The target is an NlpC/P60 domain-containing protein from Sphingomonadales.

Target sequence: MSGDRIAAAAADLIGARFKLNGRDPQTGLDCVGVVLAALAVTGRTAPPLPPYSMRRTQLTPFDRLATGQGLRAVDGRSEAGDVLVFRTGPAQWHAAIALPCGQIVHAHAALRRVVGSPVPPDWTIVRHWRL

Starting minibinder: DLEEEKRELWAFMEFLEDIIKREGIDPKVAKEYLEVLKEMKKELKETDDEDELDELFYIAFQMYITLRRIIARQQ

Modelled complex:
Amino acid sequence: MSGDRIAAAAADLIGARFKLNGRDPQTGLDCVGVVLAALAVTGRTAPPLPPYSMRRTQLTPFDRLATGQGLRAVDGRSEAGDVLVFRTGPAQWHAAIALPCGQIVHAHAALRRVVGSPVPPDWTIVRHWRL
Amino acid sequence: DLEEEKRELWAFMEFLEDIIKREGIDPKVAKEYLEVLKEMKKELKETDDEDELDELFYIAFQMYITLRRIIARQQ
Repeated sequence: MSGDRIAAAAADLIGARFKLNGRDPQTGLDCVGVVLAALAVTGRTAPPLPPYSMRRTQLTPFDRLATGQGLRAVDGRSEAGDVLVFRTGPAQWHAAIALPCGQIVHAHAALRRVVGSPVPPDWTIVRHWRL
Repeated sequence: DLEEEKRELWAFMEFLEDIIKREGIDPKVAKEYLEVLKEMKKELKETDDEDELDELFYIAFQMYITLRRIIARQQ
């Protein structure tokens, strides 16, 4: 099942270095990099993304990423392997991979590494994608 | 001016250390962020690369935002 494979791949990224615009687990990942690396286990390849444009506070590039990877929008409870996009502040967006039991994997810039954690209570889901 | 930017980022990182020490953050969490700041200070002293400086500034700003949220949740 695709979701379980995606979640397992994401969990394997925990401990990888944070790197702004990073797409390679060996040199570092940002939040988009985590999502792309996890989806890669399903045979998907990372599209060329403009570096730095993700800082421009637009949600559209996340939407193009998800649809370009063949994900569909879903409603309801998260399942392992779902791609979640959160609003984390004014014009601040963050992407993560859902794990079982309400956990997520994401690139934590302030800790400079990929972490697994509960969803912070002040983050709101603004996109919910599933393969 | 690169050296001016480095001095300003250094001062901001010292401000972040002060926040961590003063605001009653859980000691395990505080230790993690202080270790990141120690690493960043070493990189800042050694770098002449504007892209590295931009990344360090980005990380420090994200740390400030994160620390404010942690503090708000603990109070």

All structures are predicted, and each effect comes from comparing computed interfaces rather than from measurement.

## Variant 1

E32Y/M40Q is predicted to bind far worse than the starting design, the first baseline. Originally, helix 2 pairs Glu32 with target Arg113 and rests Met40 against target Arg112. The variant cannot be placed reliably, so its contacts are unknown, but tyrosine lacks the charge for that salt bridge.

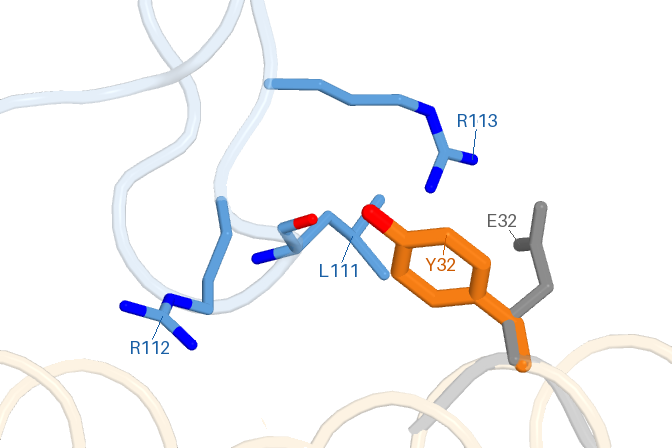
E32Y overlaid on the baseline pose near target Leu111, Arg112 and Arg113, with the old side chain gray, the new one orange and target residues blue. In every panel, a dashed line is a polar contact in that particular model; the text goes by what most predictions agree on, which may be fewer bonds.

## Variant 2

E55D/F61Y/Q62L comes out far behind in the prediction, with no dependable binding mode. In baseline helix 3, Glu55 contacts target Leu20, Phe61 grazes target Gln92, and Gln62 meets target Ala109. Shortening the acid or replacing the amide with a branched hydrocarbon may spoil this fit.

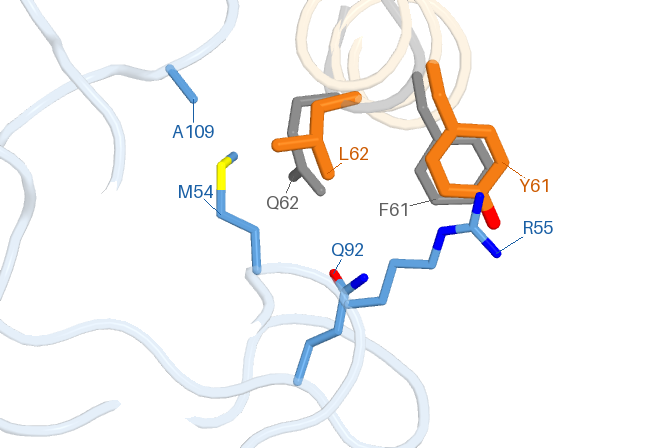
Q62L and F61Y with target Met54, Arg55, Gln92 and Ala109.

## Variant 3

Y33F/E52K/D54E is predicted to bind better and becomes the baseline. Without the hydroxyl, binder Phe33 loses target His108 but keeps nonpolar Ala110 and Leu111. Binder Glu54 reaches target Leu20 and Met54, whereas the shorter aspartate had no stable partner. Either change may help, offsetting any repulsion from target Arg112 as Lys52 replaces the binder's unengaged glutamate.

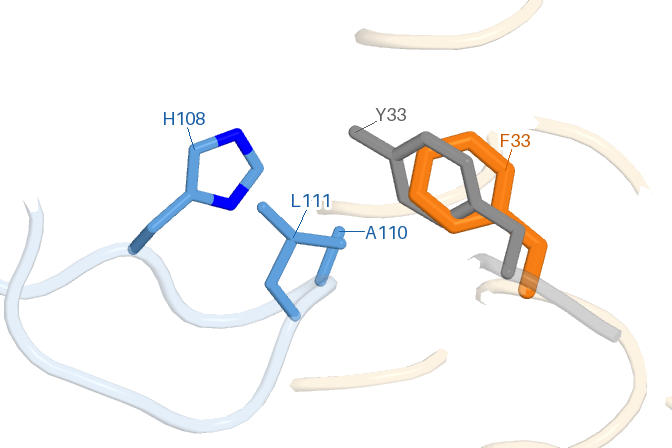
Y33F with target His108, Ala110 and Leu111.

## Variant 4

With E54Q/I59A, predicted binding is far worse and the binder's placement uncertain. Baseline Glu54 lies against target Leu20 and Met54, and binder Ile59 against target Phe18 and Arg112. Trimming isoleucine to alanine plausibly leaves a hydrophobic gap, though its effect is not isolated.

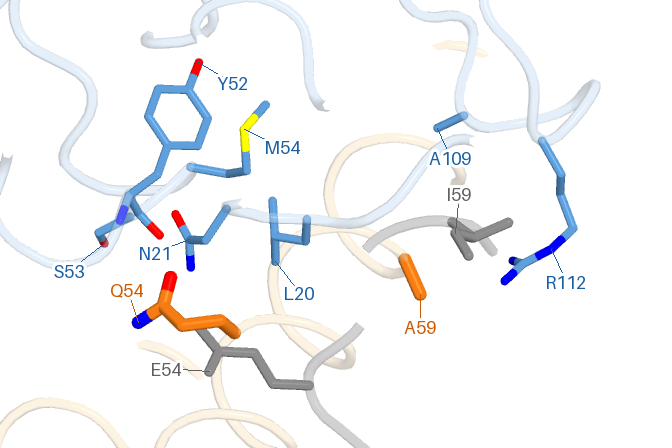
E54Q and I59A with target Leu20, Met54, Ala109 and Arg112.

## Variant 5

V36N/E43D/F61I falls behind in the prediction. Binder Asn36 keeps target Arg112 but trades valine's contact with Leu111 for a hydrogen bond to the Ala110 backbone. Binder Asp43 preserves the salt bridge to target Arg112, while Ile61 loses a marginal contact with target Gln92. Elsewhere, binder Glu55 and Ile59 gain target Lys19 and Ala109, respectively, but Glu55 loses its Arg112 salt bridge. The losses may outweigh these gains.

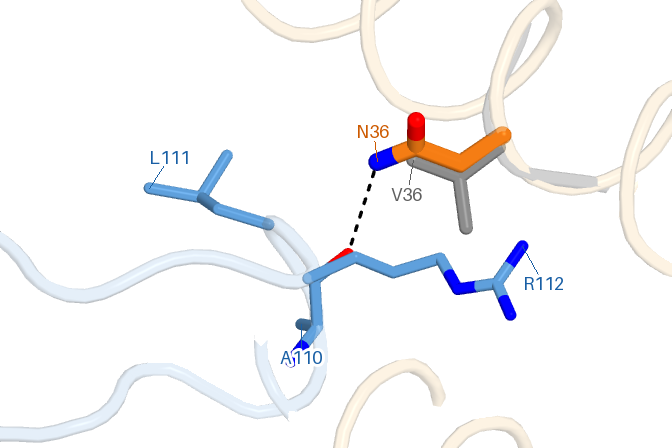
V36N with target Ala110, Leu111 and Arg112.

## Variant 6

F33L/Y58H is predicted to bind much worse. Binder Leu33 retains target Ala110 but, unlike phenylalanine, misses Leu111. Binder His58 keeps target Phe18 and Leu20 while exchanging Ala109 for Met54. Both side chains are smaller and probably cover these nonpolar surfaces less well.

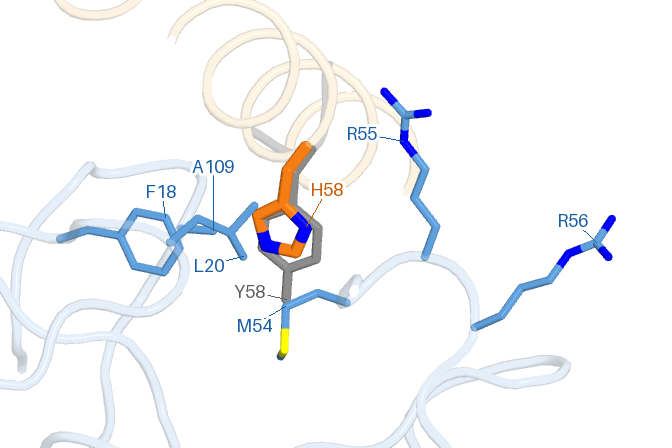
Y58H with target Phe18, Leu20, Met54 and Ala109.

## Variant 7

The prediction puts F33L/E43Y far behind and finds no trustworthy placement. The mutations remove the binder's ring from target Ala110 and Leu111 and its acid from target Arg112. Either loss could be responsible.

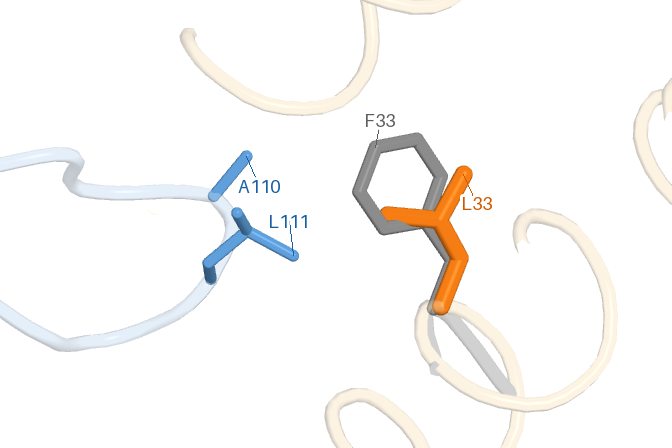
F33L overlaid on the baseline pose, with target Ala110 and Leu111.

## Variant 8

V29P/I65Q comes out ahead in the prediction and is carried forward. Neither original residue steadily touches the target, nor does Pro29, and Gln65 only brushes target Gln92. Binder Glu55 gains target Lys19, while binder Arg73 loses target Pro121 and a salt bridge to Asp122. These contacts do not explain the improvement.

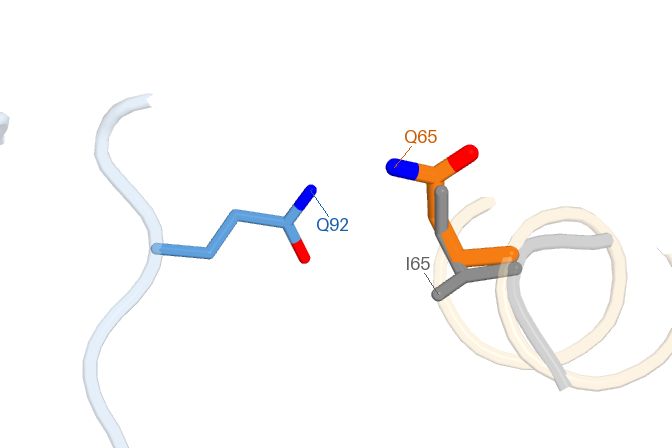
I65Q with target Gln92.

## Variant 9

E54D/Y58W is predicted to bind worse. Shortening binder Glu54 leaves only a glancing contact with target Leu20. Binder Trp58 keeps tyrosine's contacts with target Phe18, Leu20 and Met54 but loses Ala109, suggesting that a larger ring does not fit more snugly.

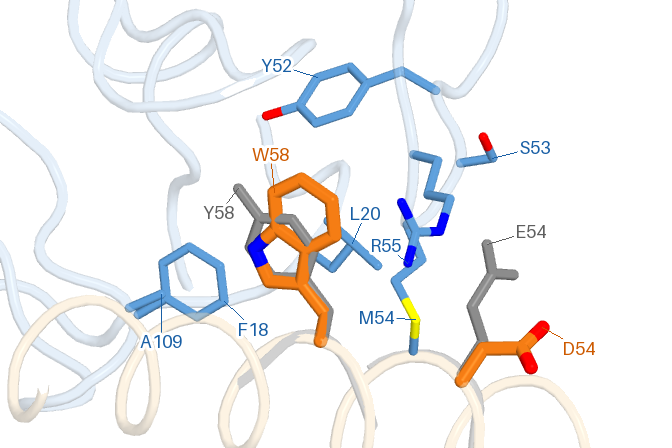
Y58W and E54D with target Phe18, Leu20, Met54 and Ala109.

## Variant 10

F33W/M63P lands far behind in the prediction, its orientation unresolved. In the baseline, Phe33 and Met63 converge on target Ala110, with Phe33 also covering target Leu111. Tryptophan may crowd this site, and proline, lacking a backbone amide hydrogen, may distort helix 3.

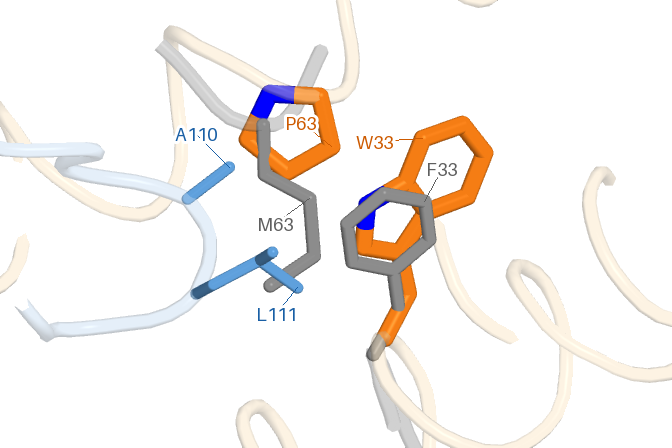
F33W and M63P with target Ala110 and Leu111.

## Variant 11

E35N/Y64H is predicted to bind better, and both mutations join the baseline. They remove a charge from helix 2 and shrink a ring on helix 3. Neither position has a lasting target contact before or after, so the contacts offer no explanation.

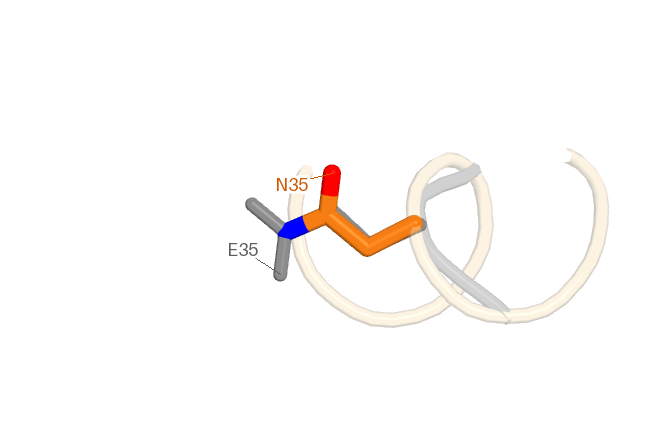
E35N, with no target residue near enough to draw.

## Variant 12

For E32D/F33Y/E43W, predicted binding is far worse, and no reliable complex emerges. The shorter binder Asp32 may miss glutamate's partners, target Leu111 and Arg113. Binder Tyr33 restores a hydroxyl near target Ala110 and Leu111, and Trp43 cannot reproduce glutamate's salt bridge to target Arg112.

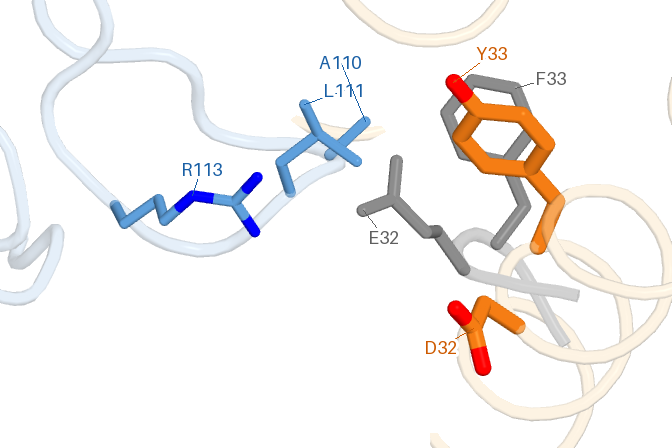
F33Y and E32D with target Ala110, Leu111 and Arg113.

## Variant 13

E32D/E55F/R69Q comes out far behind in the prediction, and the binder shifts. Its Asp32 loses target Leu111 and Arg113. Its Phe55 touches target Phe18 and Leu20, giving up Lys19, the Leu20 backbone hydrogen bond and the Arg112 salt bridge. Its Gln69 meets target Pro120 instead of bonding to the Thr88 backbone and Asp122.

Binder Tyr58, Ile59 and Gln62 gain interactions with target His94, Ala110 and Ala109, respectively, but binder Val36 loses target Leu111, and Glu39 loses its pairing with target Arg17 and packing against Arg112. The broken salt bridges plausibly dominate.

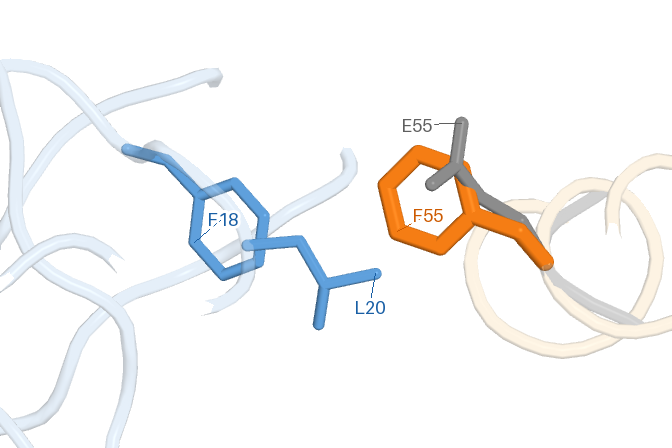
E55F with target Phe18 and Leu20, the baseline binder overlaid on the new pose.

## Variant 14

E32Y/E54Y is predicted to bind far worse. Binder Tyr32 stays against target Leu111 and hydrogen-bonds to its backbone and to Arg113, but the salt bridge is gone. Binder Tyr54 keeps target Leu20 and replaces packing against Met54 with a backbone hydrogen bond. Binder Tyr58 gains target Tyr52, while Val36 and Glu39 lose packing against target Leu111 and Arg112, respectively. The new hydrogen bonds apparently cannot compensate.

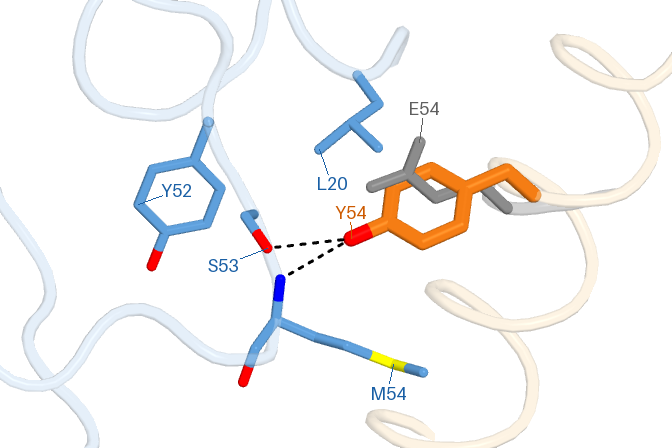
E54Y with target Leu20, Tyr52, Ser53 and Met54.

## Variant 15

F33L/E39F/I59T trails far behind in the prediction, without a credible docking arrangement. Baseline Glu39 pairs with target Arg17 and Arg112, which phenylalanine cannot do ionically. The smaller binder residues may also weaken packing, Leu33 at target Ala110 and Leu111, and Thr59 at target Phe18 and Arg112.

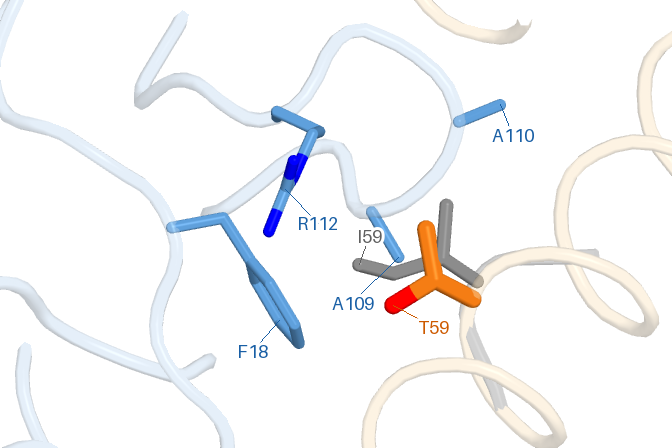
I59T overlaid on the baseline pose, with target Phe18, Ala109, Ala110 and Arg112.

## Variant 16

Y58W/M63Q is predicted to bind much worse. Binder Trp58 keeps target Phe18 and Leu20 but swaps Met54 and Ala109 for Tyr52. Binder Gln63 retains methionine's contact with target Ala110 and adds a backbone hydrogen bond. Packing against target Arg112 passes from binder Glu39 to Met40. Tryptophan again seems ill-fitting, and burying an amide may add a cost.

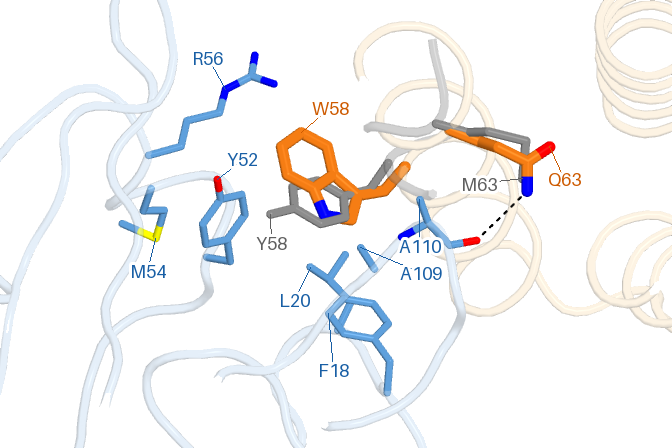
Y58W and M63Q with target Phe18, Leu20, Tyr52, Met54, Ala109 and Ala110.

## Variant 17

E54Q/F61V comes out about level in the prediction and is not kept. Binder Gln54 retains target Met54 but loses Leu20. Binder Val61 gives up target Gln92, which now hydrogen-bonds to binder Gln65. This tolerance suggests that I59A drove the loss in variant 4.

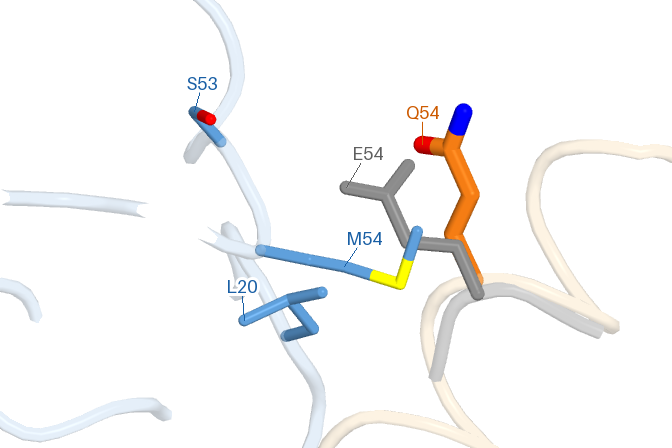
E54Q with target Leu20, Ser53 and Met54.

## Variant 18

With E39Q/I59M, the design is predicted to bind far worse and has no well-defined position. Binder Gln39 has glutamate's shape without its charge for target Arg17 and Arg112. Flexible Met59 may also fit target Phe18 and Arg112 less well than branched isoleucine.

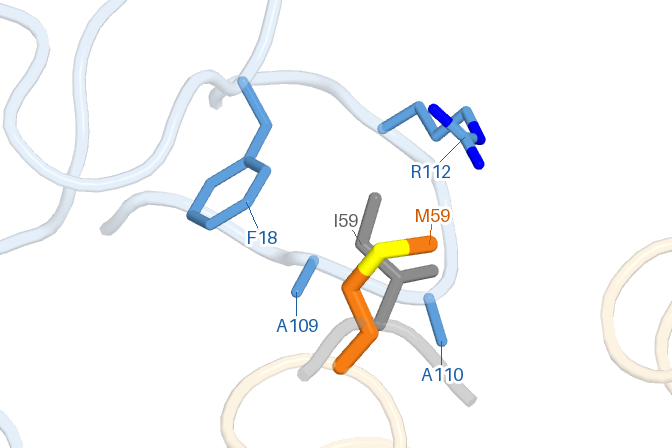
I59M with target Phe18, Ala109, Ala110 and Arg112.

## Variant 19

E39I/R69Y falls far behind in the prediction. Binder Ile39 merely skims target Arg112, losing the salt bridges to it and Arg17. Binder Tyr69 lies along target Pro120, Pro121 and Asp122, without arginine's Asp122 salt bridge or Thr88 backbone hydrogen bond. Packing appears a poor substitute for charge pairing here.

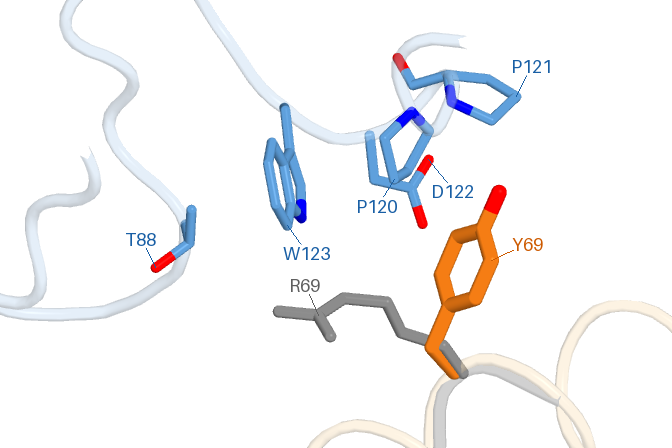
R69Y with target Thr88, Pro120, Pro121, Asp122 and Trp123.

## Final design and target preferences

The best design is variant 11, which carries V29P/Y33F/E35N/E52K/D54E/Y64H/I65Q and is predicted to bind far better than the start.

Final sequence: DLEEEKRELWAFMEFLEDIIKREGIDPKPAKEFLNVLKEMKKELKETDDEDKLEELFYIAFQMHQTLRRIIARQQ

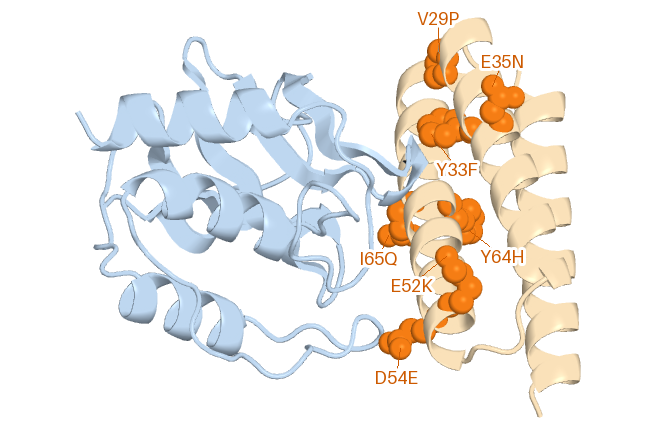
The final complex, with the target pale blue, the binder pale orange and side chains that differ from the start as orange spheres.

The predictions favor a nonpolar center bordered by complementary charges, although individual preferences are inferred from combined mutations. On helix 2, aromatic Phe33 and compact Val36 cover the target from Ala110 to Arg112. On helix 3, Tyr58 and branched Ile59 engage the patch around target Phe18, while Gln62 and Met63 meet target Ala109 and Ala110.

Around this center, they favor binder acids facing target arginines: Glu32 at Arg113, Glu39 at Arg17 and Arg112, and Glu43 and Glu55 at Arg112. Binder Arg69 supplies a positive charge for target Asp122 and a hydrogen bond to the Thr88 backbone. Binder position 54 seems to need glutamate's length more than its charge, and position 61 can do without a ring.

The changes to avoid in the binder, by these predictions, are neutralizing the paired charges, replacing Phe33 or Tyr58 with larger or smaller residues, reshaping Ile59, and putting amides at positions 36 or 63 or proline at 63.